Biochemist: The target is the MAE_28990/MAE_18760 family HEPN-like nuclease from Enterobacteriaceae, possibly just one domain of it, and the binder is an 82-residue minibinder.

Target: MDRFREDFDERSGEILAYLDLLKFIEHAGAELISSDNKEHKFTITSQSRKTLKGAVYILLYNLIESTMREAICLIHETIYDRNIEFDKLKKKPKIRNFKKIKK

Starting design: MDILYELLYPLAEALAEFLQFFRENGDDDGSDEIIEILEELIRLMAEAMGVVFGDEYAEEFEEWLDEFEEERRRRRRRRRRR

Computed backbone of the complex, before any changes:
Amino acid sequence: MDRFREDFDERSGEILAYLDLLKFIEHAGAELISSDNKEHKFTITSQSRKTLKGAVYILLYNLIESTMREAICLIHETIYDRNIEFDKLKKKPKIRNFKKIKK
Amino acid sequence: MDILYELLYPLAEALAEFLQFFRENGDDDGSDEIIEILEELIRLMAEAMGVVFGDEYAEEFEEWLDEFEEERRRRRRRRRRR
Repeated sequence: MDRFREDFDERSGEILAYLDLLKFIEHAGAELISSDNKEHKFTITSQSRKTLKGAVYILLYNLIESTMREAICLIHETIYDRNIEFDKLKKKPKIRNFKKIKK
Repeated sequence: MDILYELLYPLAEALAEFLQFFRENGDDDGSDEIIEILEELIRLMAEAMGVVFGDEYAEEFEEWLDEFEEERRRRRRRRRRR
């Protein structure tokens, strides 16, 4: 459960950072400027912005799919742990180990 | 863009249905944390909708989410009264 929360916070935070980048690009009319040569500019075209926005779907799909999978895994672990506890209680009378039929 | 928008909504619906499953069938403390995280994930989707498509689409998604959550609260109340 703690790992589930930590993984989600980390991955959702990465997506939030990516969304912040998209907001900056859209709002500021941004150009990428090379840090070693400010005369080197890359204009973020409308098509490039669409491509960057398309990546949002892939990121969300990946997070949603993995979060759903991990939630299922946690439920399975909980059910498994409860079944093991029941089996330990049944095995304390070890006589049932040889499958003598009461019913 | 239309295809991208059309892909995001089925994804959101699948997530919302998954969340509903835990709200209706979750009986332990582990389910509560899963529900919280799924709710946070849906709100992340709402923010993404606004960033990708504009505030109008984020508002539409938030209205859909509110209706979805209210419908699920009604179902939980009906089941508890049975």

How does the binder sit?

Structural biologist: It lies with two helices against the target's helices. In the first, L4, L7, L8, L11, L15, F18 and F22 cover a largely hydrophobic strip running from target Y57 to I75. In the second, I37, L41, L44 and A48 cover a neighbouring strip including target F8, L16 and L19, while binder E40 and E47 form salt bridges with target R5 and K23. All structures and binding effects here come from computation rather than measurement.

Biochemist: What happens with the binder replacements L44V/V52L?

Structural biologist: The modelled interface improves, and this variant becomes the reference. In the second helix, L44 touches target S12, I15, L16 and L60, whereas the smaller valine reaches only L16, and binder M45 picks up L60. L52 keeps the packing on target K53 and V56 but lacks valine's backbone hydrogen bond to K53. Perhaps the helix settles more comfortably, though neither replacement can be credited alone.

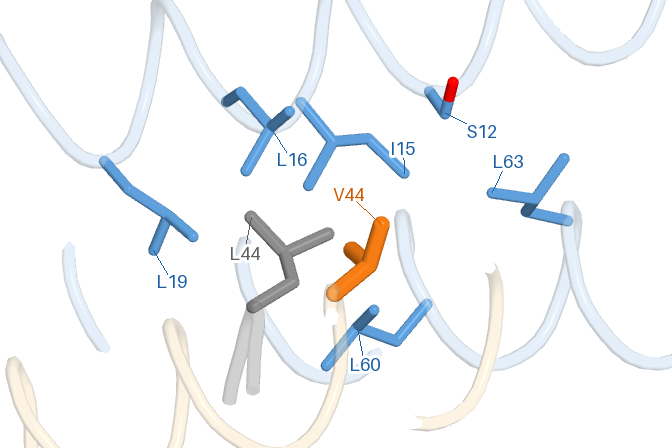
L44V is shown with the old side chain in gray, the new one in orange and target residues, including S12, I15, L16 and L60, in blue. Only one of the repeated predictions is pictured each time, with dashes for its possible hydrogen bonds; only those that persist from model to model count as bonds in the text.

Biochemist: And Q20L/F22I, in the first helix?

Structural biologist: The modelled interaction gets stronger. Q20 has no lasting contact, but leucine lies against target K102 and K103, plausibly using the hydrocarbon stretches of those lysines. I22 keeps target I75 and gives up A71. Binder Y9 also gains target N97 and F98, including a hydrogen bond to the F98 backbone, so engaging the target's C-terminal segment may be what helps. Both replacements carry forward into the new reference.

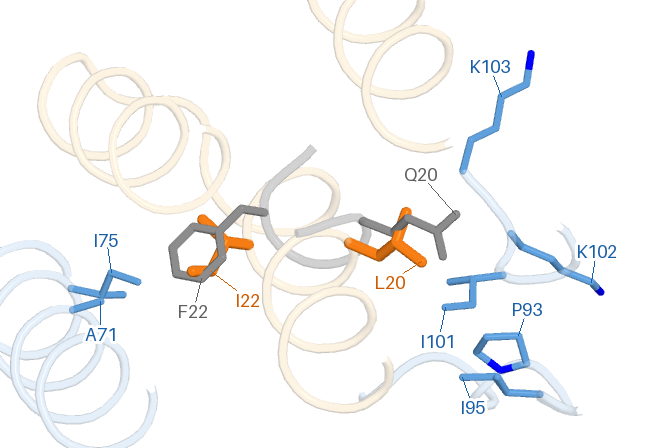
Q20L and F22I appear with target residues including A71, I75, K102 and K103.

Biochemist: What does E40V/V51K do?

Structural biologist: The modelled interface deteriorates sharply, so the reference stands. V40 still touches target F8 and removes a like charge near D9, but forfeits the R5 salt bridge. K51 keeps target L19 and pairs with D20, yet leaves K23. The new salt bridge apparently cannot make up for what is lost.

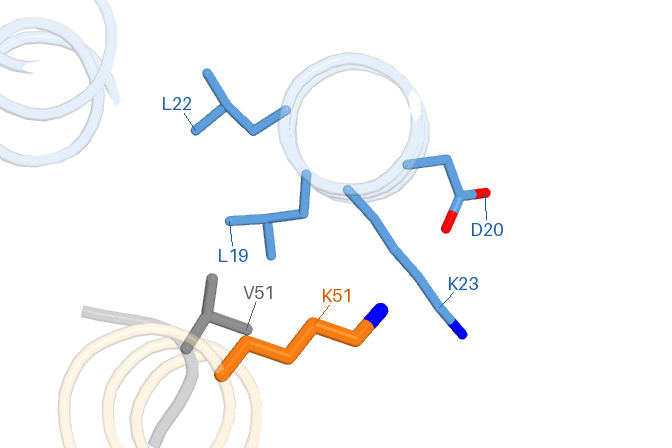
V51K is drawn beside target L19, D20, L22 and K23.

Biochemist: How about G30V/F61V?

Structural biologist: The modelled interaction is essentially unchanged, and neither replacement is kept. Valine at 30 turns a glancing contact with target M1 into packing, while in the third helix the shortened residue 61 loses target F98. The effects may cancel, or both may be minor.

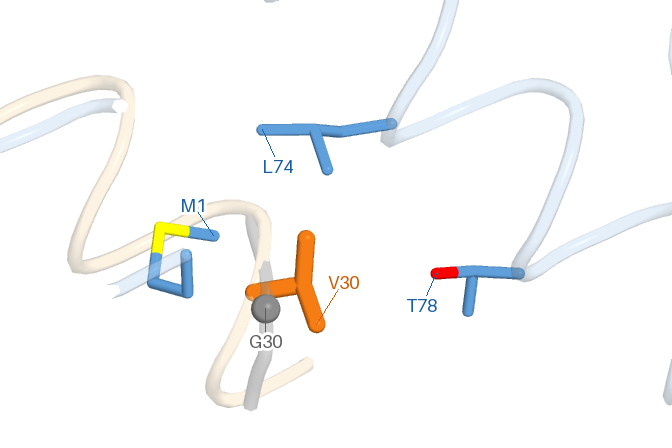
G30V is shown with target M1, L74 and T78.

Biochemist: What comes of M45I/F53Q?

Structural biologist: A much weaker modelled interaction. M45 spans target L60 and I64, while the shorter, branched isoleucine reaches only I64. Q53 adds a hydrogen bond to target Y57 where phenylalanine has no stable contact, and the binder shifts. Methionine's flexible reach may matter, although the phenylalanine could also be supporting the binder's fold.

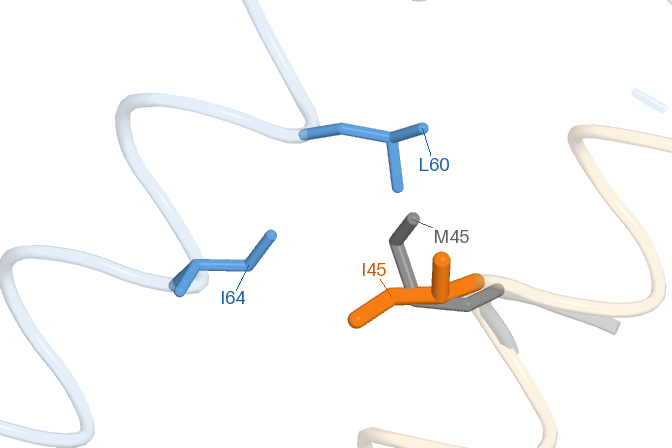
M45I appears next to target L60 and I64.

Biochemist: And G26Y/L41A?

Structural biologist: The modelled interface comes out about level, leaving the reference in place. Y26, in a binder loop, finds new packing on target I75, I79 and L89. A41 retains target F8 but loses L63, I64 and T67. The binder repositions and its V44 picks up target L63, so new packing may offset the missing leucine.

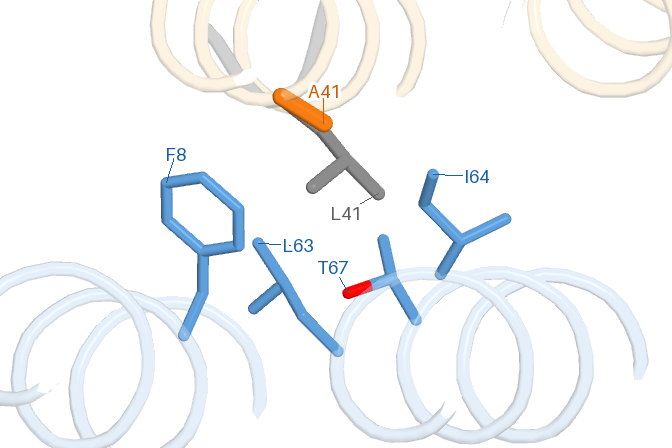
L41A is drawn among target F8, L63, I64 and T67.

Biochemist: What about L38R/E40D?

Structural biologist: The modelled interface deteriorates severely, and no reliable binding arrangement emerges. In the reference, L38 only grazes target T67, and E40 pairs with target R5. Arginine might put charge into a partly buried site, and aspartate might be too short for that salt bridge, but there are no trustworthy new contacts to check.

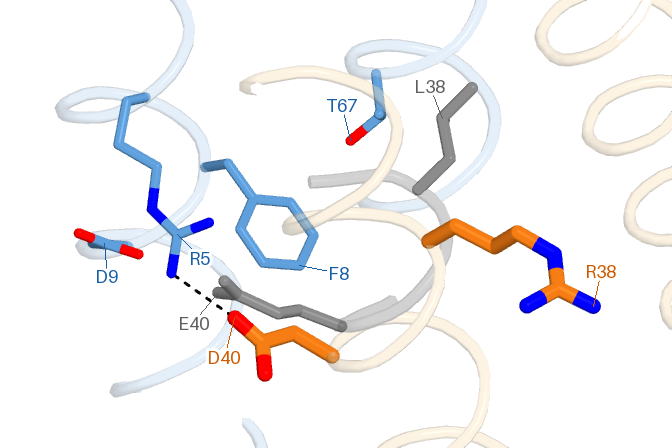
L38R and E40D are shown with target R5, F8, D9 and T67.

Biochemist: How does I37Y/V44W fare?

Structural biologist: The modelled interaction gets far weaker, again without a dependable placement. I37 normally fits against target F4, R5 and F8, and V44 against L16. Two large rings on this face probably crowd it. That would agree with the earlier gain when 44 shrinks, though both variants contain a second change.

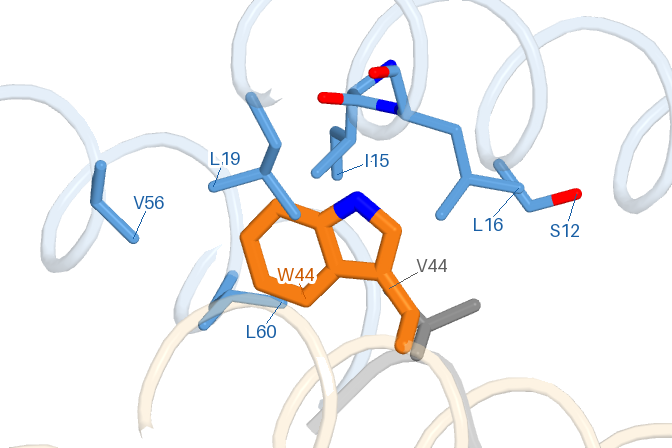
V44W, with the variant laid onto the earlier design's pose, appears near target S12, I15, L16 and L60.

Biochemist: What happens with M1W/G30W?

Structural biologist: There is a large deterioration in the modelled interface. Binder M1 has no persistent contact in the reference, whereas W1 meets target K50 and K53. W30 trades a brush with target M1 for I75 and T78. Meanwhile, binder A16 and L20 lose target I101 and K102, but they also do so in the neutral G30V/F61V, so the contacts leave this drop unexplained.

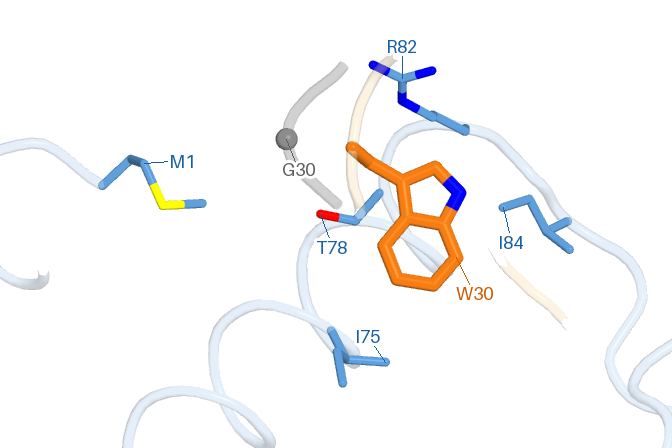
G30W is drawn with target residues including M1, I75 and T78.

Biochemist: And L20D/R74E?

Structural biologist: The modelled interaction weakens greatly. D20 loses leucine's packing on target K102 and K103 and forms no salt bridge in its place. Position 74, in the third helix, stays clear of the target either way. I suspect those lysines favor a nonpolar partner here, although an indirect effect of the charge reversal at 74 is possible.

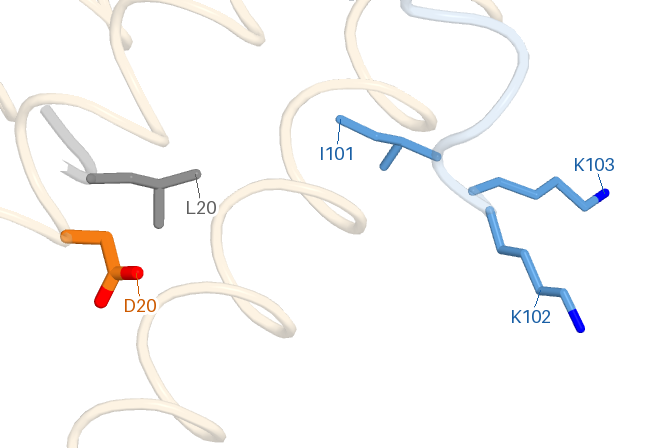
L20D is shown beside target I101, K102 and K103.

Biochemist: What is the effect of E24I/E47H?

Structural biologist: The modelled interface deteriorates. I24 loses glutamate's marginal touch on target K103. H47 keeps target L19 but gives up L16 and the K23 salt bridge. Those losses may outweigh any relief from removing a negative charge near target D20.

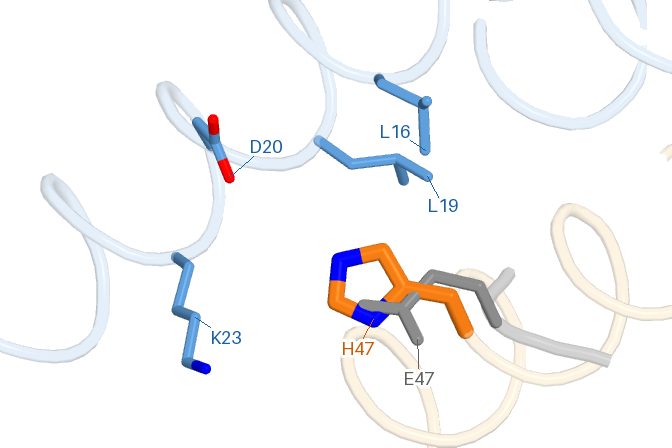
E47H appears with target L16, L19, D20 and K23.

Biochemist: How about E47W/V51Y?

Structural biologist: This makes the modelled interaction far weaker. W47 retains target L16 and L19 but cannot form the K23 salt bridge. Y51 leaves target L19, lies against L22 and K23, and hydrogen-bonds to E26 and the L22 backbone. As with histidine at 47, the missing charge pair is a plausible cost, and the added hydrogen bonds do not rescue the variant.

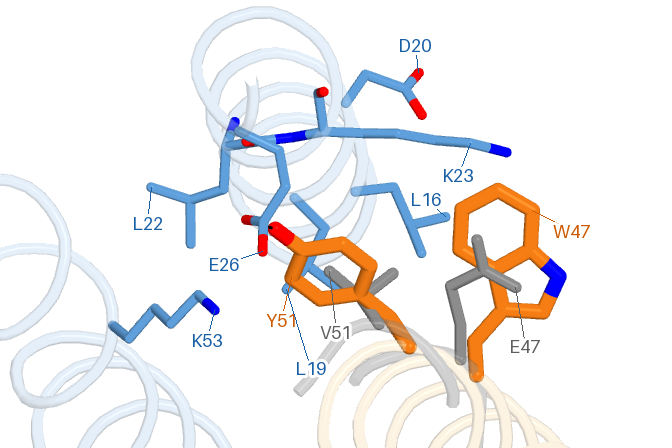
E47W and V51Y are drawn near target L16, L19, L22, K23 and E26.

Biochemist: What does L20A/V51S give?

Structural biologist: A steep decline in the modelled interface. A20 no longer reaches target K102 or K103, and S51 keeps L19 but loses K23. Both remove nonpolar surface from beside a lysine. Lysine, tyrosine and serine at 51 each lose one of valine's contacts, suggesting that a compact hydrophobic residue fits there, though none is changed alone.

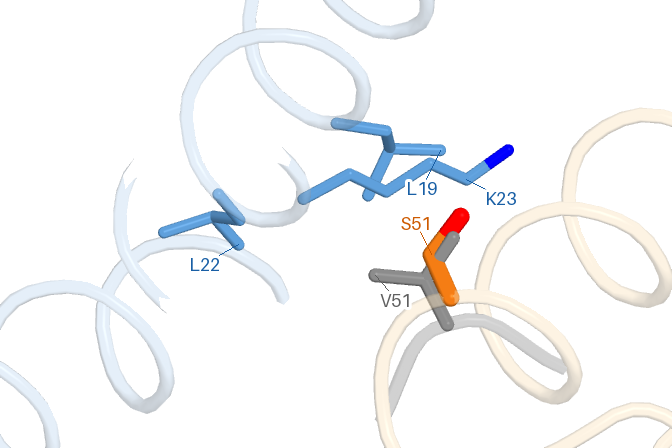
V51S is shown with target L19, L22 and K23.

Biochemist: And A12L/E17G?

Structural biologist: The modelled interaction gets weaker. Despite its size, L12 loses alanine's contact with target F98, and G17 loses glutamate's packing on target I95. Leucine may leave too little room for the target's C-terminal segment, and glycine may loosen the first helix.

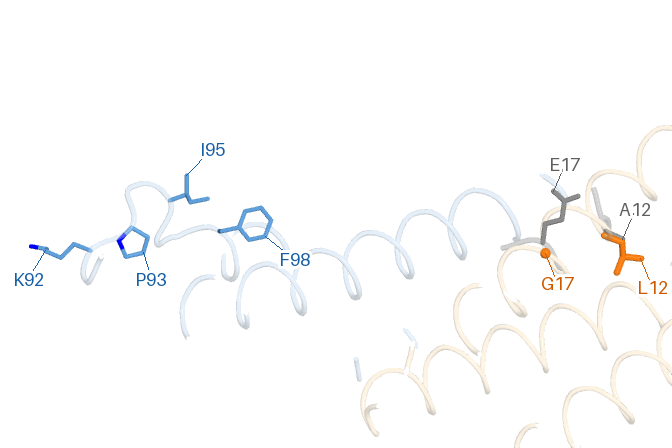
A12L and E17G appear with target K92, P93, I95 and F98.

Biochemist: What about M1R/L52M?

Structural biologist: The modelled interface deteriorates a great deal. Neither residue at binder position 1 holds on to the target. M52 keeps target K53 and V56 and even restores the backbone hydrogen bond to K53. Local contacts don't account for the result, although binder A12 and A16 both lose target F98 farther away.

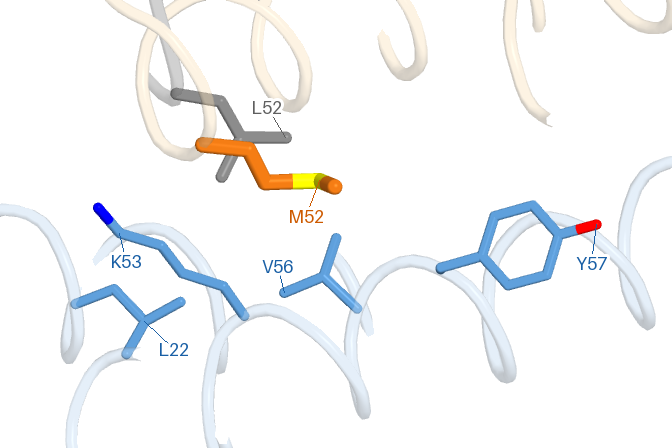
L52M is drawn beside target L22, K53, V56 and Y57.

Biochemist: How does L7F/W64M turn out?

Structural biologist: The modelled interaction becomes much weaker. F7 touches target Y61 in place of Y57, and the binder moves. In the third helix, W64 packs against target F98 and I101 and hydrogen-bonds to the I101 backbone, all of which methionine loses. Tryptophan's broad ring and hydrogen-bond donor may secure this segment, though the change at 7 could contribute too.

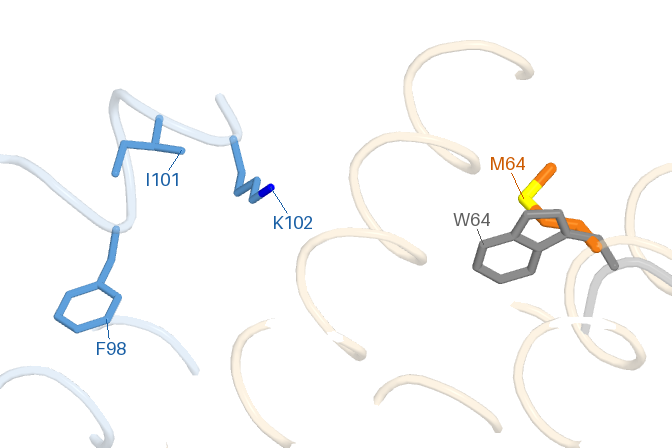
W64M is shown with target F98, I101 and K102.

Biochemist: And E13F/E60Q?

Structural biologist: The modelled interface deteriorates, and the binder's placement changes. E13 rests on target I95 and I101, while E60 packs against target F98 and K99 and hydrogen-bonds to their backbone. Neither replacement keeps a lasting contact. Removing two negative charges may make the binder less suited to this lysine-rich segment.

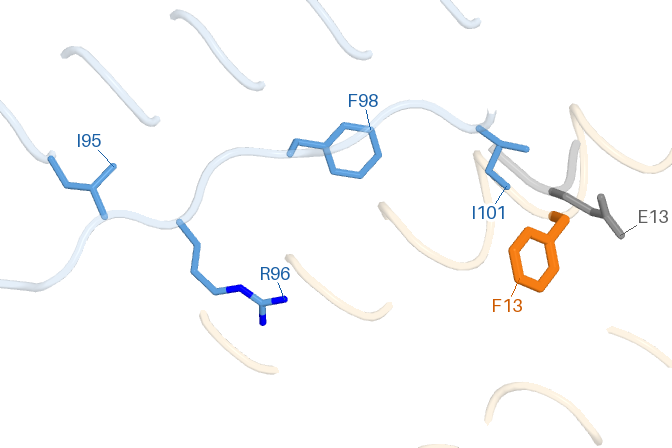
E13F appears with target I95, R96, F98 and I101.

Biochemist: Which design is best overall?

Structural biologist: The one carrying Q20L/F22I/L44V/V52L. Its modelled interaction is far stronger than the starting design's, and its interface is predicted with confidence.

Final design: MDILYELLYPLAEALAEFLLFIRENGDDDGSDEIIEILEELIRVMAEAMGVLFGDEYAEEFEEWLDEFEEERRRRRRRRRRR

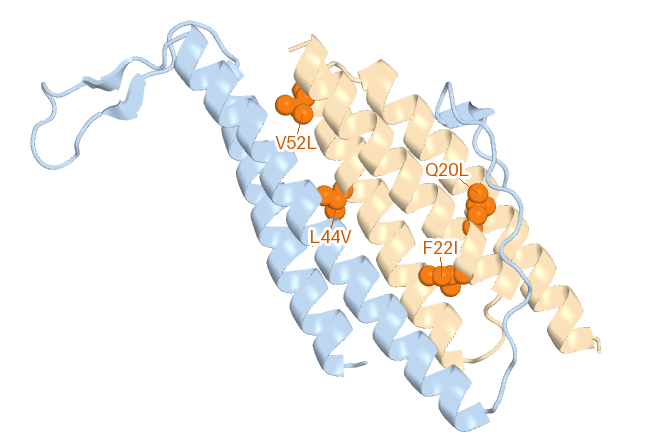
The whole final complex shows the target in pale blue, the binder in pale orange and the side chains that differ from the start as orange spheres.

Biochemist: So what does this target want from a binder?

Structural biologist: The predictions favor hydrophobic coverage of its helices. Binder L7, L8, L11, L15, F18 and I22 cover the strip from target Y57 to I75. Along the second helix, they favor aliphatic side chains: I37 against target F8, a small V44 against L16, a flexible M45 across L60 and I64, and V51 and L52 at the end. Glutamates at binder 40 and 47 complement target R5 and K23.

They also favor holding the target's C-terminal segment, with leucine at binder 20, a small residue at 12, tryptophan at 64 and glutamates at 13, 17 and 60. Binder L41 and F61 look more negotiable, at least alongside another replacement.

The changes to avoid, as predicted, are large rings crowding the second helix, polar residues at 20 or 51, and loss of the glutamate salt bridges. Because every variant changes two positions, these individual preferences remain inferences.